# Side-chain swaps in a minibinder against an SbsA Ig-like protein

The target is an SbsA Ig-like domain-containing protein from an unclassified Alkalinema, or possibly one domain of it: MVLVNKTLVWTFALTSLVGLVGPGLAQNQDQSIRITPSSSVETRTGTSASAQKDSSCAGFIPAQPNYEITFTEDLDRRFSVQGNPNTTLLVINSKGKKFCVQADSTSNGKAEIPGRWAKDTYRVFIGTRSQGQNPYKLTIEPVN

The starting minibinder has 77 residues: DDDDWYQLDLFDKDGKFLRRTEADDDNFVDILAYEAVDNYQKTGGKYKFIHNSPKISEEEFKKIIDKLLEKIKKLNQ

Here is the predicted structure of the unmutated complex.
């Protein structure tokens, strides 16, 4: 009885180690985004959870930034987020200064900011004015 | 002073509210101006600029807007 169980446990343990190695080697987190003058369209998808309420127009945001985005110099770029109808976009610069925008009332969950962004690293949160999960698509592209 | 605050409300040409943008640093004011100009180009709509900081007044913000519009007009000639 004990010898049979001991043998099965060891075989199972070896199988488990093989399975764990496979998934871990394939993971790539695209949390960091680098924007250069030659960068074209950058697109990311995900889901934001409502973990905290920010004092800005961003409302409910996740506990950690969805992205850290580095502009290697001053660049003209458009941020766009498509999410639920109450979607917000919060951008925080390296000095902790905040910029937020709410989804357009006519766009059914699209928030966008065309602008000239200074060279910096920005923490970007995708939030919502109403608490809940917010599946989203983020796009960063040259301003036309 | 680090407690500067700016708010931009954007409207379409019929006066319907579209969205709100907030910034707590005058380094973001050029981005607010881009948003106001972009909205005007796309919809013909206006903006409302609200602030609690003496660094950038409504009149100074309007000058930034007018400068951007003039640049666009020259590029389109």

The site centers on two target strands, Gly96 to Gln102 and Glu112 to Trp117. The binder's second strand pairs with the former through backbone hydrogen bonds, while its first helix covers target Phe99 and Pro114. All structures and effects described here are computed, not measured, and real binding may differ.

## 1. L32D

Does L32D improve the fit with the target? No, predicted binding worsens sharply. Leu32, in the binder's first helix, rests against target Phe99, and with aspartate there the binder has no reliable pose. A charge probably cannot be buried comfortably against this aromatic ring.

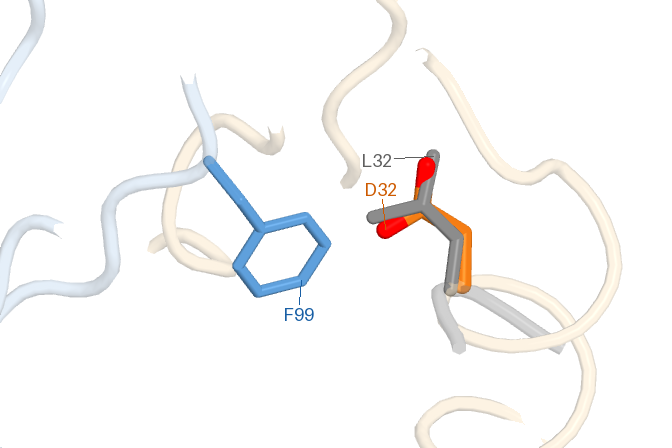
L32D beside target Phe99, overlaid on the earlier pose, with the old side chain gray, the new one orange and the target blue. In every panel, a dashed line is a polar contact in that particular model; the text counts only contacts that most of the models share.

## 2. D24T

Suppose D24T is introduced: what happens to binding? It is predicted to weaken. The binder's loop residue Asp24 lies against target Lys97 and Lys98. Threonine keeps both hydrogen bonds to the Lys98 backbone but gives up the packing, along with a negative charge that plausibly suits the lysines.

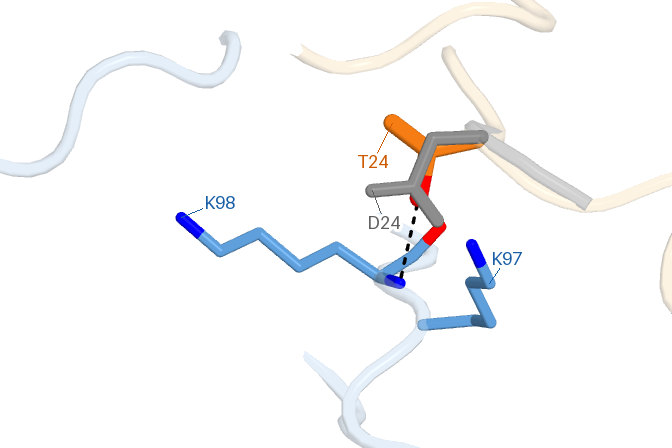
D24T with target Lys97 and Lys98.

## 3. L32M

What is the impact of L32M on binding strength? Predicted strength increases, and this becomes the best design so far. Methionine touches target Phe99 as leucine does, while binder Asp2 loses its salt bridge to target Lys97. The contacts show no clear cause, though a flexible, nonpolar side chain may fit the ring better.

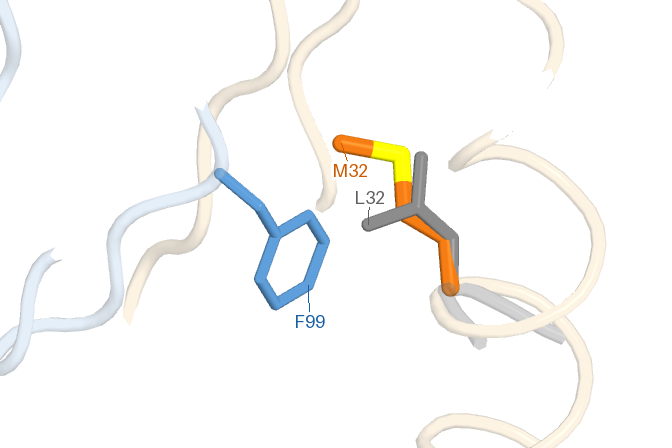
L32M with target Phe99.

## 4. D24A and F28E

Do D24A and F28E improve recognition of the target? No, modelled recognition is about the same, and neither is kept. Binder Ala24 loses the packing and side-chain hydrogen bond to target Lys98. In the binder's helix, Phe28 touches target Asn93, Lys97, Lys98 and Phe99, whereas Glu28 reaches only Phe99. The new negative charge may offset the one removed, but the two effects cannot be separated.

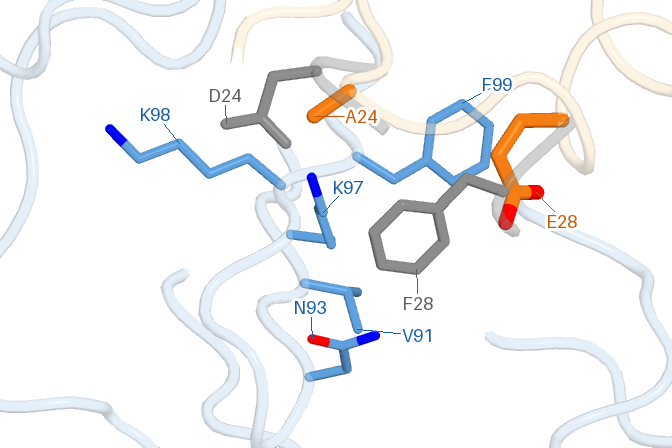
D24A and F28E with target Val91, Asn93, Lys97, Lys98 and Phe99.

## 5. A23I and Y34R

Is A23I with Y34R a gain or a loss for binding? It is a large predicted gain, and both swaps join L32M in the best design so far. On the binder's second strand, Ile23 offers target Phe99 more nonpolar surface than alanine does. On the helix, Tyr34 hydrogen-bonds to target Asp76 and touches Pro114 to Arg116, while Arg34 has no lasting contact.

The pose shifts, bringing binder Leu18 to target Thr106 and Arg129. Fuller packing on the ring or release of the helix could be responsible, since neither swap is tested alone.

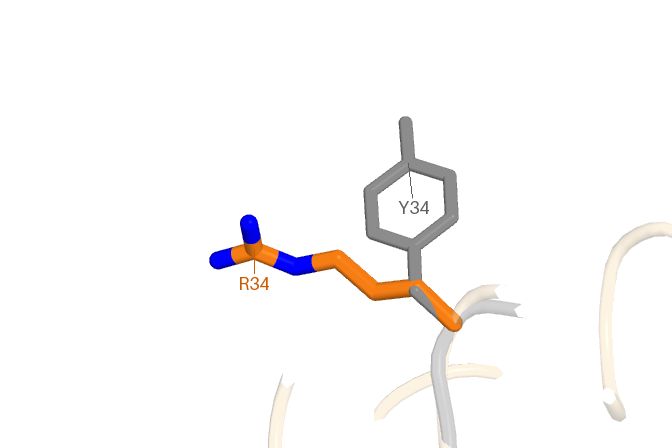
Y34R, with the old binder overlaid on the new pose and no target residue near enough to draw.

## 6. D24S

Relative to the best design so far, is D24S expected to raise or lower binding? Lower it, most likely. Serine preserves the hydrogen bonds to target Lys98 but, like threonine, loses the charge and the packing against both lysines. Binder Phe28 also leaves target Phe99, Ile113 and Gly115, with binder Ile31 taking over the first two.

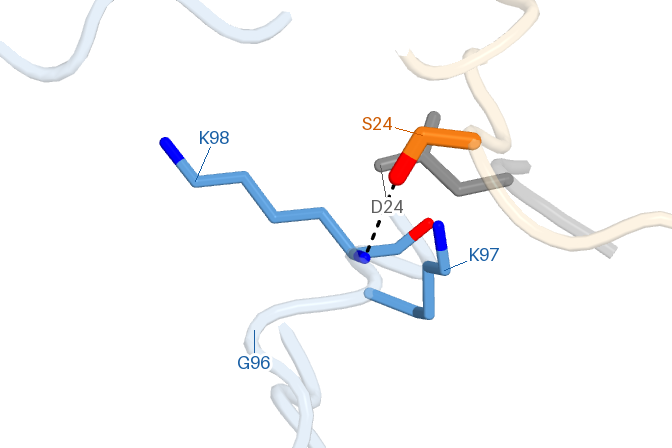
D24S with target Gly96, Lys97 and Lys98.

## 7. D24S and N27D

Does D24S with N27D improve complementarity? No, computed binding is much worse. Binder Ser24 again loses the lysine packing, while Asp27 forms a salt bridge to target Lys95 from a previously unengaged helix position. The pose shifts, and binder Leu18 trades target Thr106 and Arg129 for Asp104 and Ser105. The salt bridge may draw the binder into a poorer position.

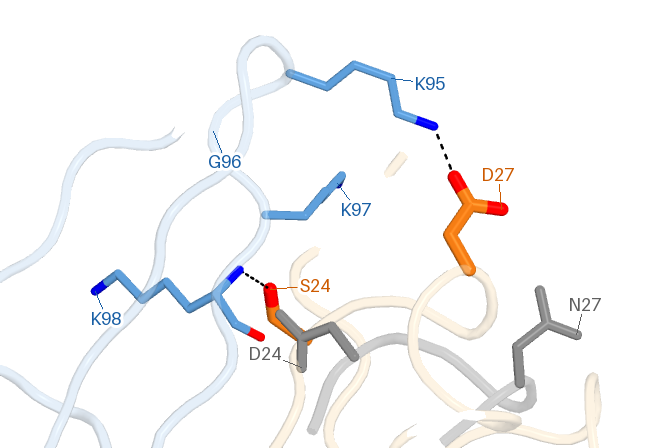
D24S and N27D with target Lys95, Gly96, Lys97 and Lys98.

## 8. E35Q

Suppose the binder carries E35Q: what happens? Little change in binding is predicted, and the swap is dropped. Glu35, on the binder's first helix, sits near the like charge of target Glu112. Glutamine removes that repulsion and only grazes target Val101 and Glu112, which suggests the repulsion costs little.

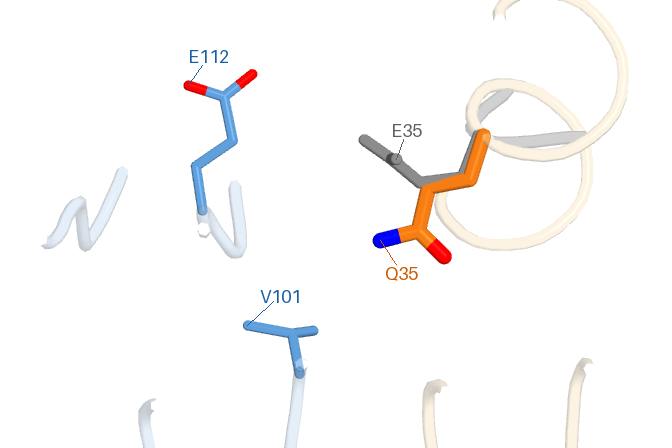
E35Q with target Val101 and Glu112.

## 9. L75E

How does L75E affect binding strength? Predicted strength is essentially unaffected, so leucine stays. This position is in the binder's second helix, where neither side chain makes lasting contact with the target.

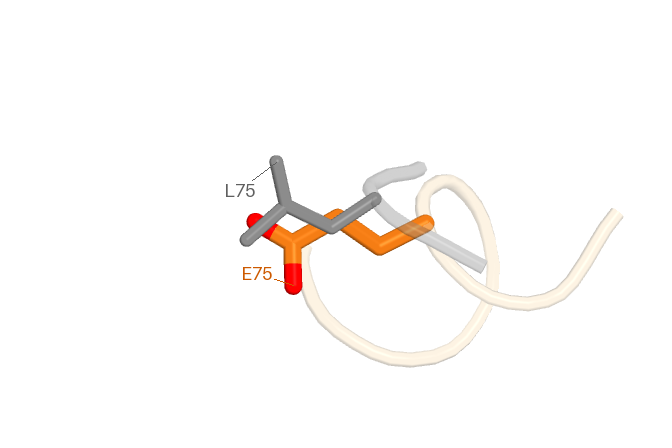
L75E, with no target residue near enough to draw.

## 10. D24S and E35Q

Does D24S with E35Q confer better recognition? No, modelled recognition worsens. Binder Ser24 loses the packing on target Lys97 and Lys98, and binder Phe28 again slips off target Phe99. The result resembles D24S alone, so removing the like charge near target Glu112 apparently offers no rescue.

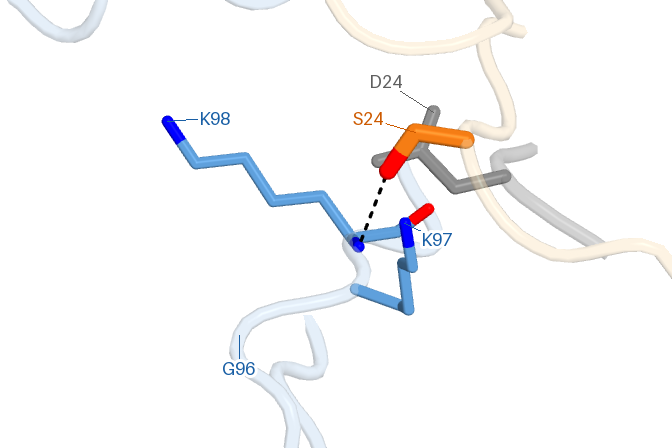
The D24S swap of this pair, with target Gly96, Lys97 and Lys98.

## 11. D24S and K46Y

Is D24S with K46Y a gain or a loss? It is a large loss in predicted binding. The binder gives up the same packing at positions 24 and 28 as with D24S alone. Its loop position 46 has no stable target contact as lysine or tyrosine, so the contacts do not explain the steeper drop.

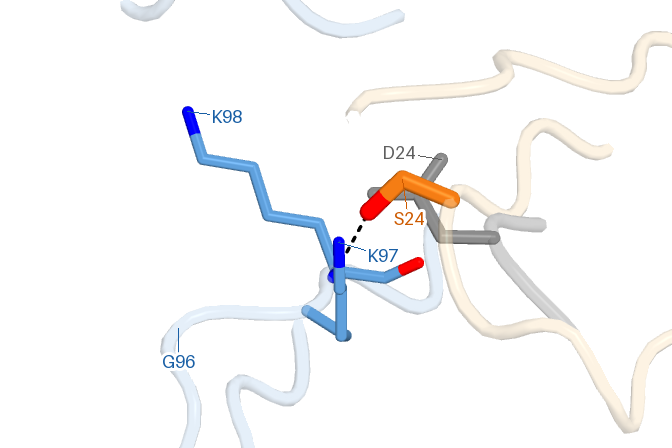
D24S beside target Gly96, Lys97 and Lys98.

## 12. E22I and F28V

Are E22I and F28V expected to raise or lower binding? Lower it, and by a lot. Binder Ile22 retains the strand pairing with target Cys100 and the contact with Ser56 and Cys57, but loses glutamate's hydrogen bond to the Cys57 backbone. Binder Phe28 nestles among target Phe99, Ile113, Gly115 and Trp117, and valine holds none of them. The lost aromatic packing is a plausible cause, though neither swap is isolated.

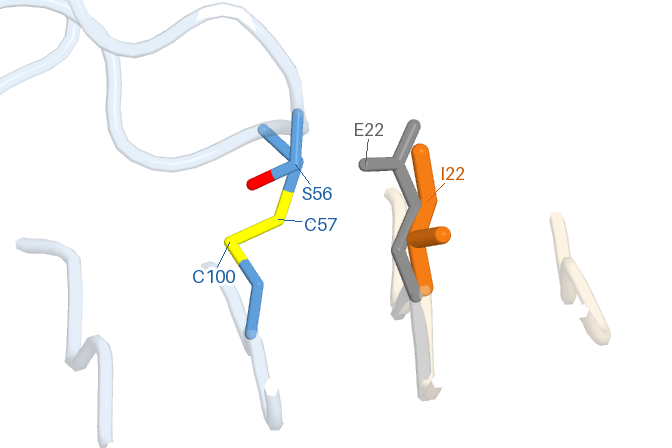
E22I with target Ser56, Cys57 and Cys100.

## 13. I50K

Does I50K improve the fit at the interface? No, predicted binding is about unchanged, and the swap is left behind. Neither isoleucine nor lysine engages the target from this spot on the binder's third strand.

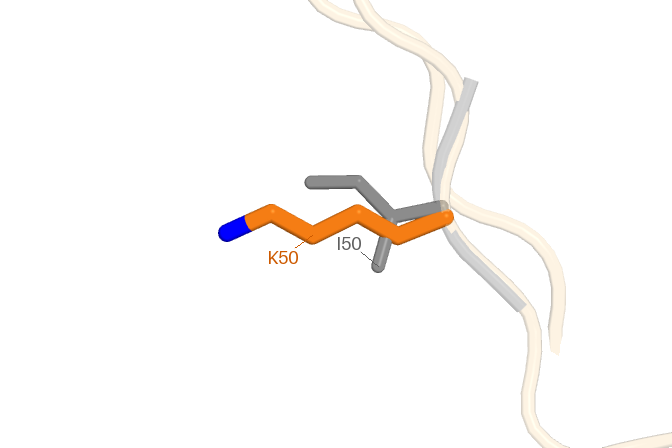
I50K, with no target residue near enough to draw.

## 14. L18F

Suppose L18F is introduced: how does binding respond? It is expected to weaken. On the binder's second strand, Phe18 keeps the backbone hydrogen bond to target Arg129 but leans on Asp104 instead of Thr106. Binder Arg19 also loses its hydrogen bond to target Thr106, so the larger ring may fit this loop less well.

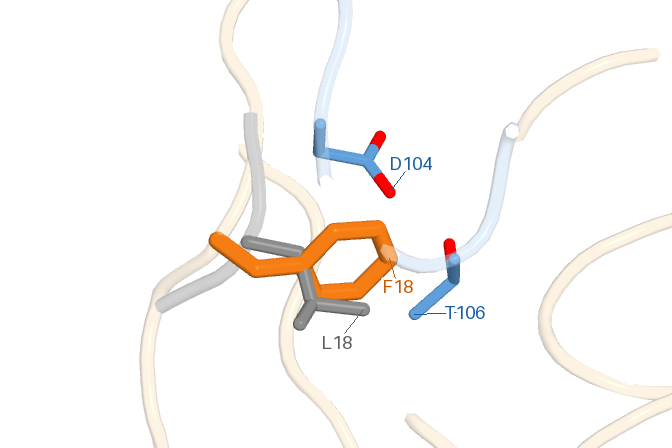
L18F with target Asp104 and Thr106.

## 15. F28K

What does F28K do to binding strength? Computed strength falls steeply. Binder Lys28 still touches target Phe99 and adds a hydrogen bond to the Arg116 backbone, but loses Ile113, Gly115 and Trp117. Binder Leu18 and Arg19 also let go of target Thr106. A slender, charged side chain seems a poor substitute for a ring in the nonpolar patch this position faces since design 5.

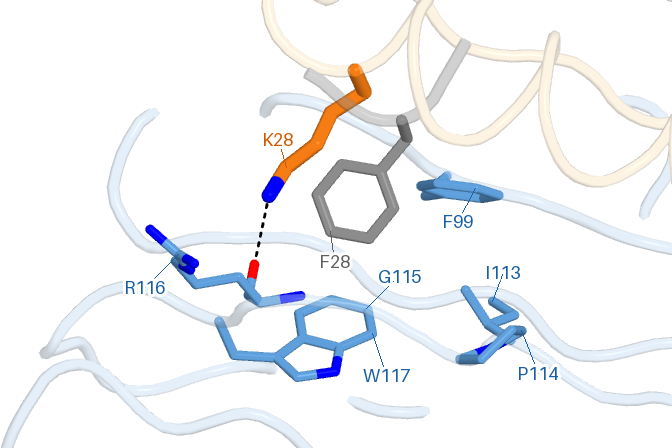
F28K with target Phe99 and Ile113 through Trp117.

## 16. D24N

Does D24N improve recognition of the target? No, predicted recognition is far worse. Asparagine keeps the hydrogen bonds to target Lys98 and the contact with Lys97, yet the pose shifts and binder Leu18 and Arg19 part from target Thr106. Because asparagine is shaped much like aspartate, the missing charge is a likely cause.

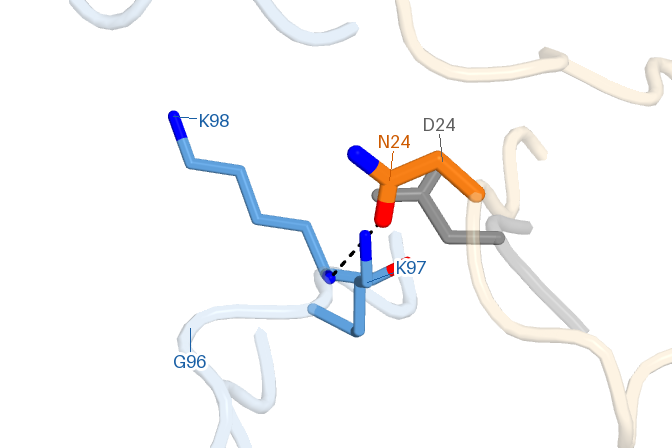
D24N with target Gly96, Lys97 and Lys98.

## 17. E22F and E35D

Is E22F with E35D a gain or a loss? The prediction is a wash, and neither is kept. Binder Phe22 loses the hydrogen bond to target Cys57 but preserves the packing and strand pairing, while binder Asp35 withdraws from target Glu112. Binder Ile31 replaces Phe28 against target Phe99 and Ile113, as with D24S, so that exchange need not be harmful in itself.

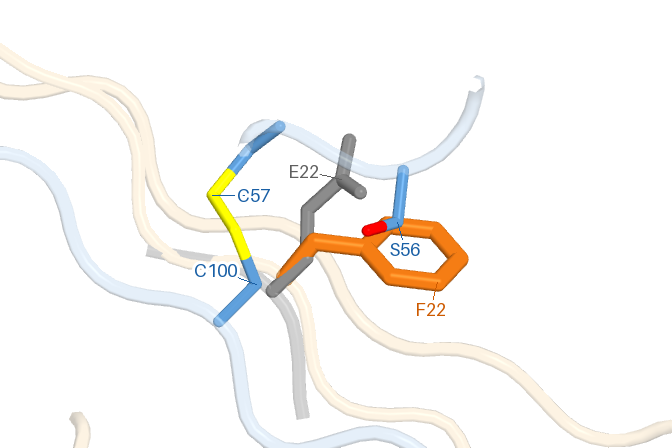
E22F with target Ser56, Cys57 and Cys100.

## 18. I31Y and K42E

Against the best design so far, are I31Y and K42E expected to raise or lower binding? Lower it, most likely. On the binder's first helix, Ile31 touches target Pro114, and tyrosine adds Val101, Ile113 and a hydrogen bond to the Glu112 backbone. Binder Lys42 only brushes target Thr106, and Glu42 loses even that. The contacts do not explain the decline, which could come from either swap.

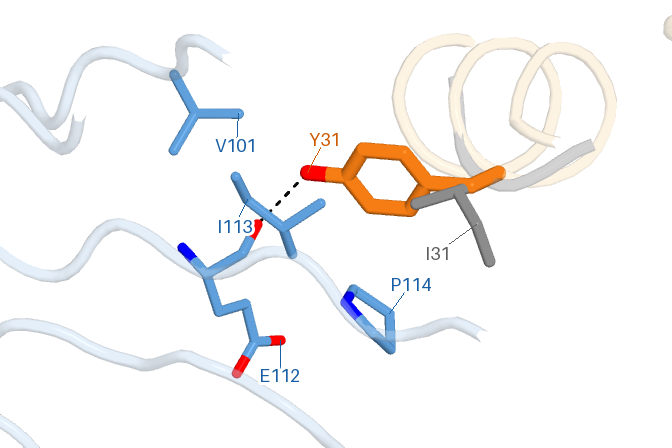
I31Y with target Val101, Glu112, Ile113 and Pro114.

## The resulting binder

Which design comes out best? Design 5, carrying A23I, L32M and Y34R, is predicted to bind far better than the start.

Its sequence is: DDDDWYQLDLFDKDGKFLRRTEIDDDNFVDIMAREAVDNYQKTGGKYKFIHNSPKISEEEFKKIIDKLLEKIKKLNQ

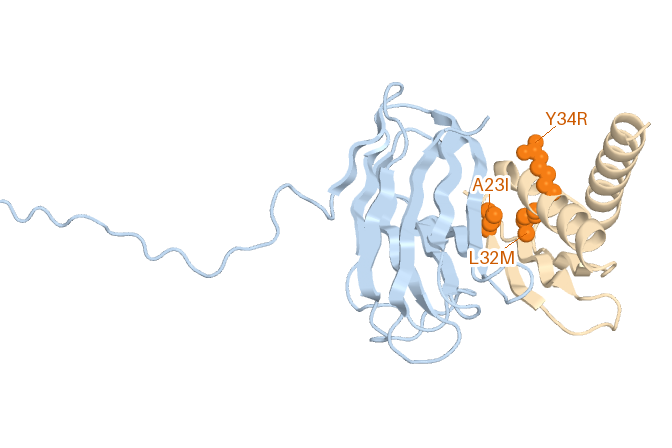
The whole complex, with the target pale blue, the binder pale orange and the A23I, L32M and Y34R side chains as orange spheres.

What does this target want from a binder? The predictions favor a strand and adjoining loop that pair with the backbone of target Gln102, Cys100 and Lys98 through binder positions 20, 22 and 24. At one end, leucine is preferred to phenylalanine at binder position 18, and Arg19 forms a salt bridge with target Asp104. At the other, binder Asp24 suits target Lys97 and Lys98. Threonine, serine and asparagine all fare worse there, and alanine breaks even in its one test, alongside a new glutamate in the earlier pose.

Around target Phe99, the predictions favor nonpolar side chains: binder Ile23, introduced together with Arg34, and an aromatic Phe28 that reaches target Ile113 and Trp117 in the final pose. Methionine is the best residue tried at binder position 32, although its direct contact does not persist in that pose.

The predictions argue against aspartate at binder position 32, lysine at 28, and accepting a new salt bridge or hydrogen bond at the expense of existing packing. They show little to gain from neutralizing binder Glu35 or adding charge at positions 50 and 75, outside the interface.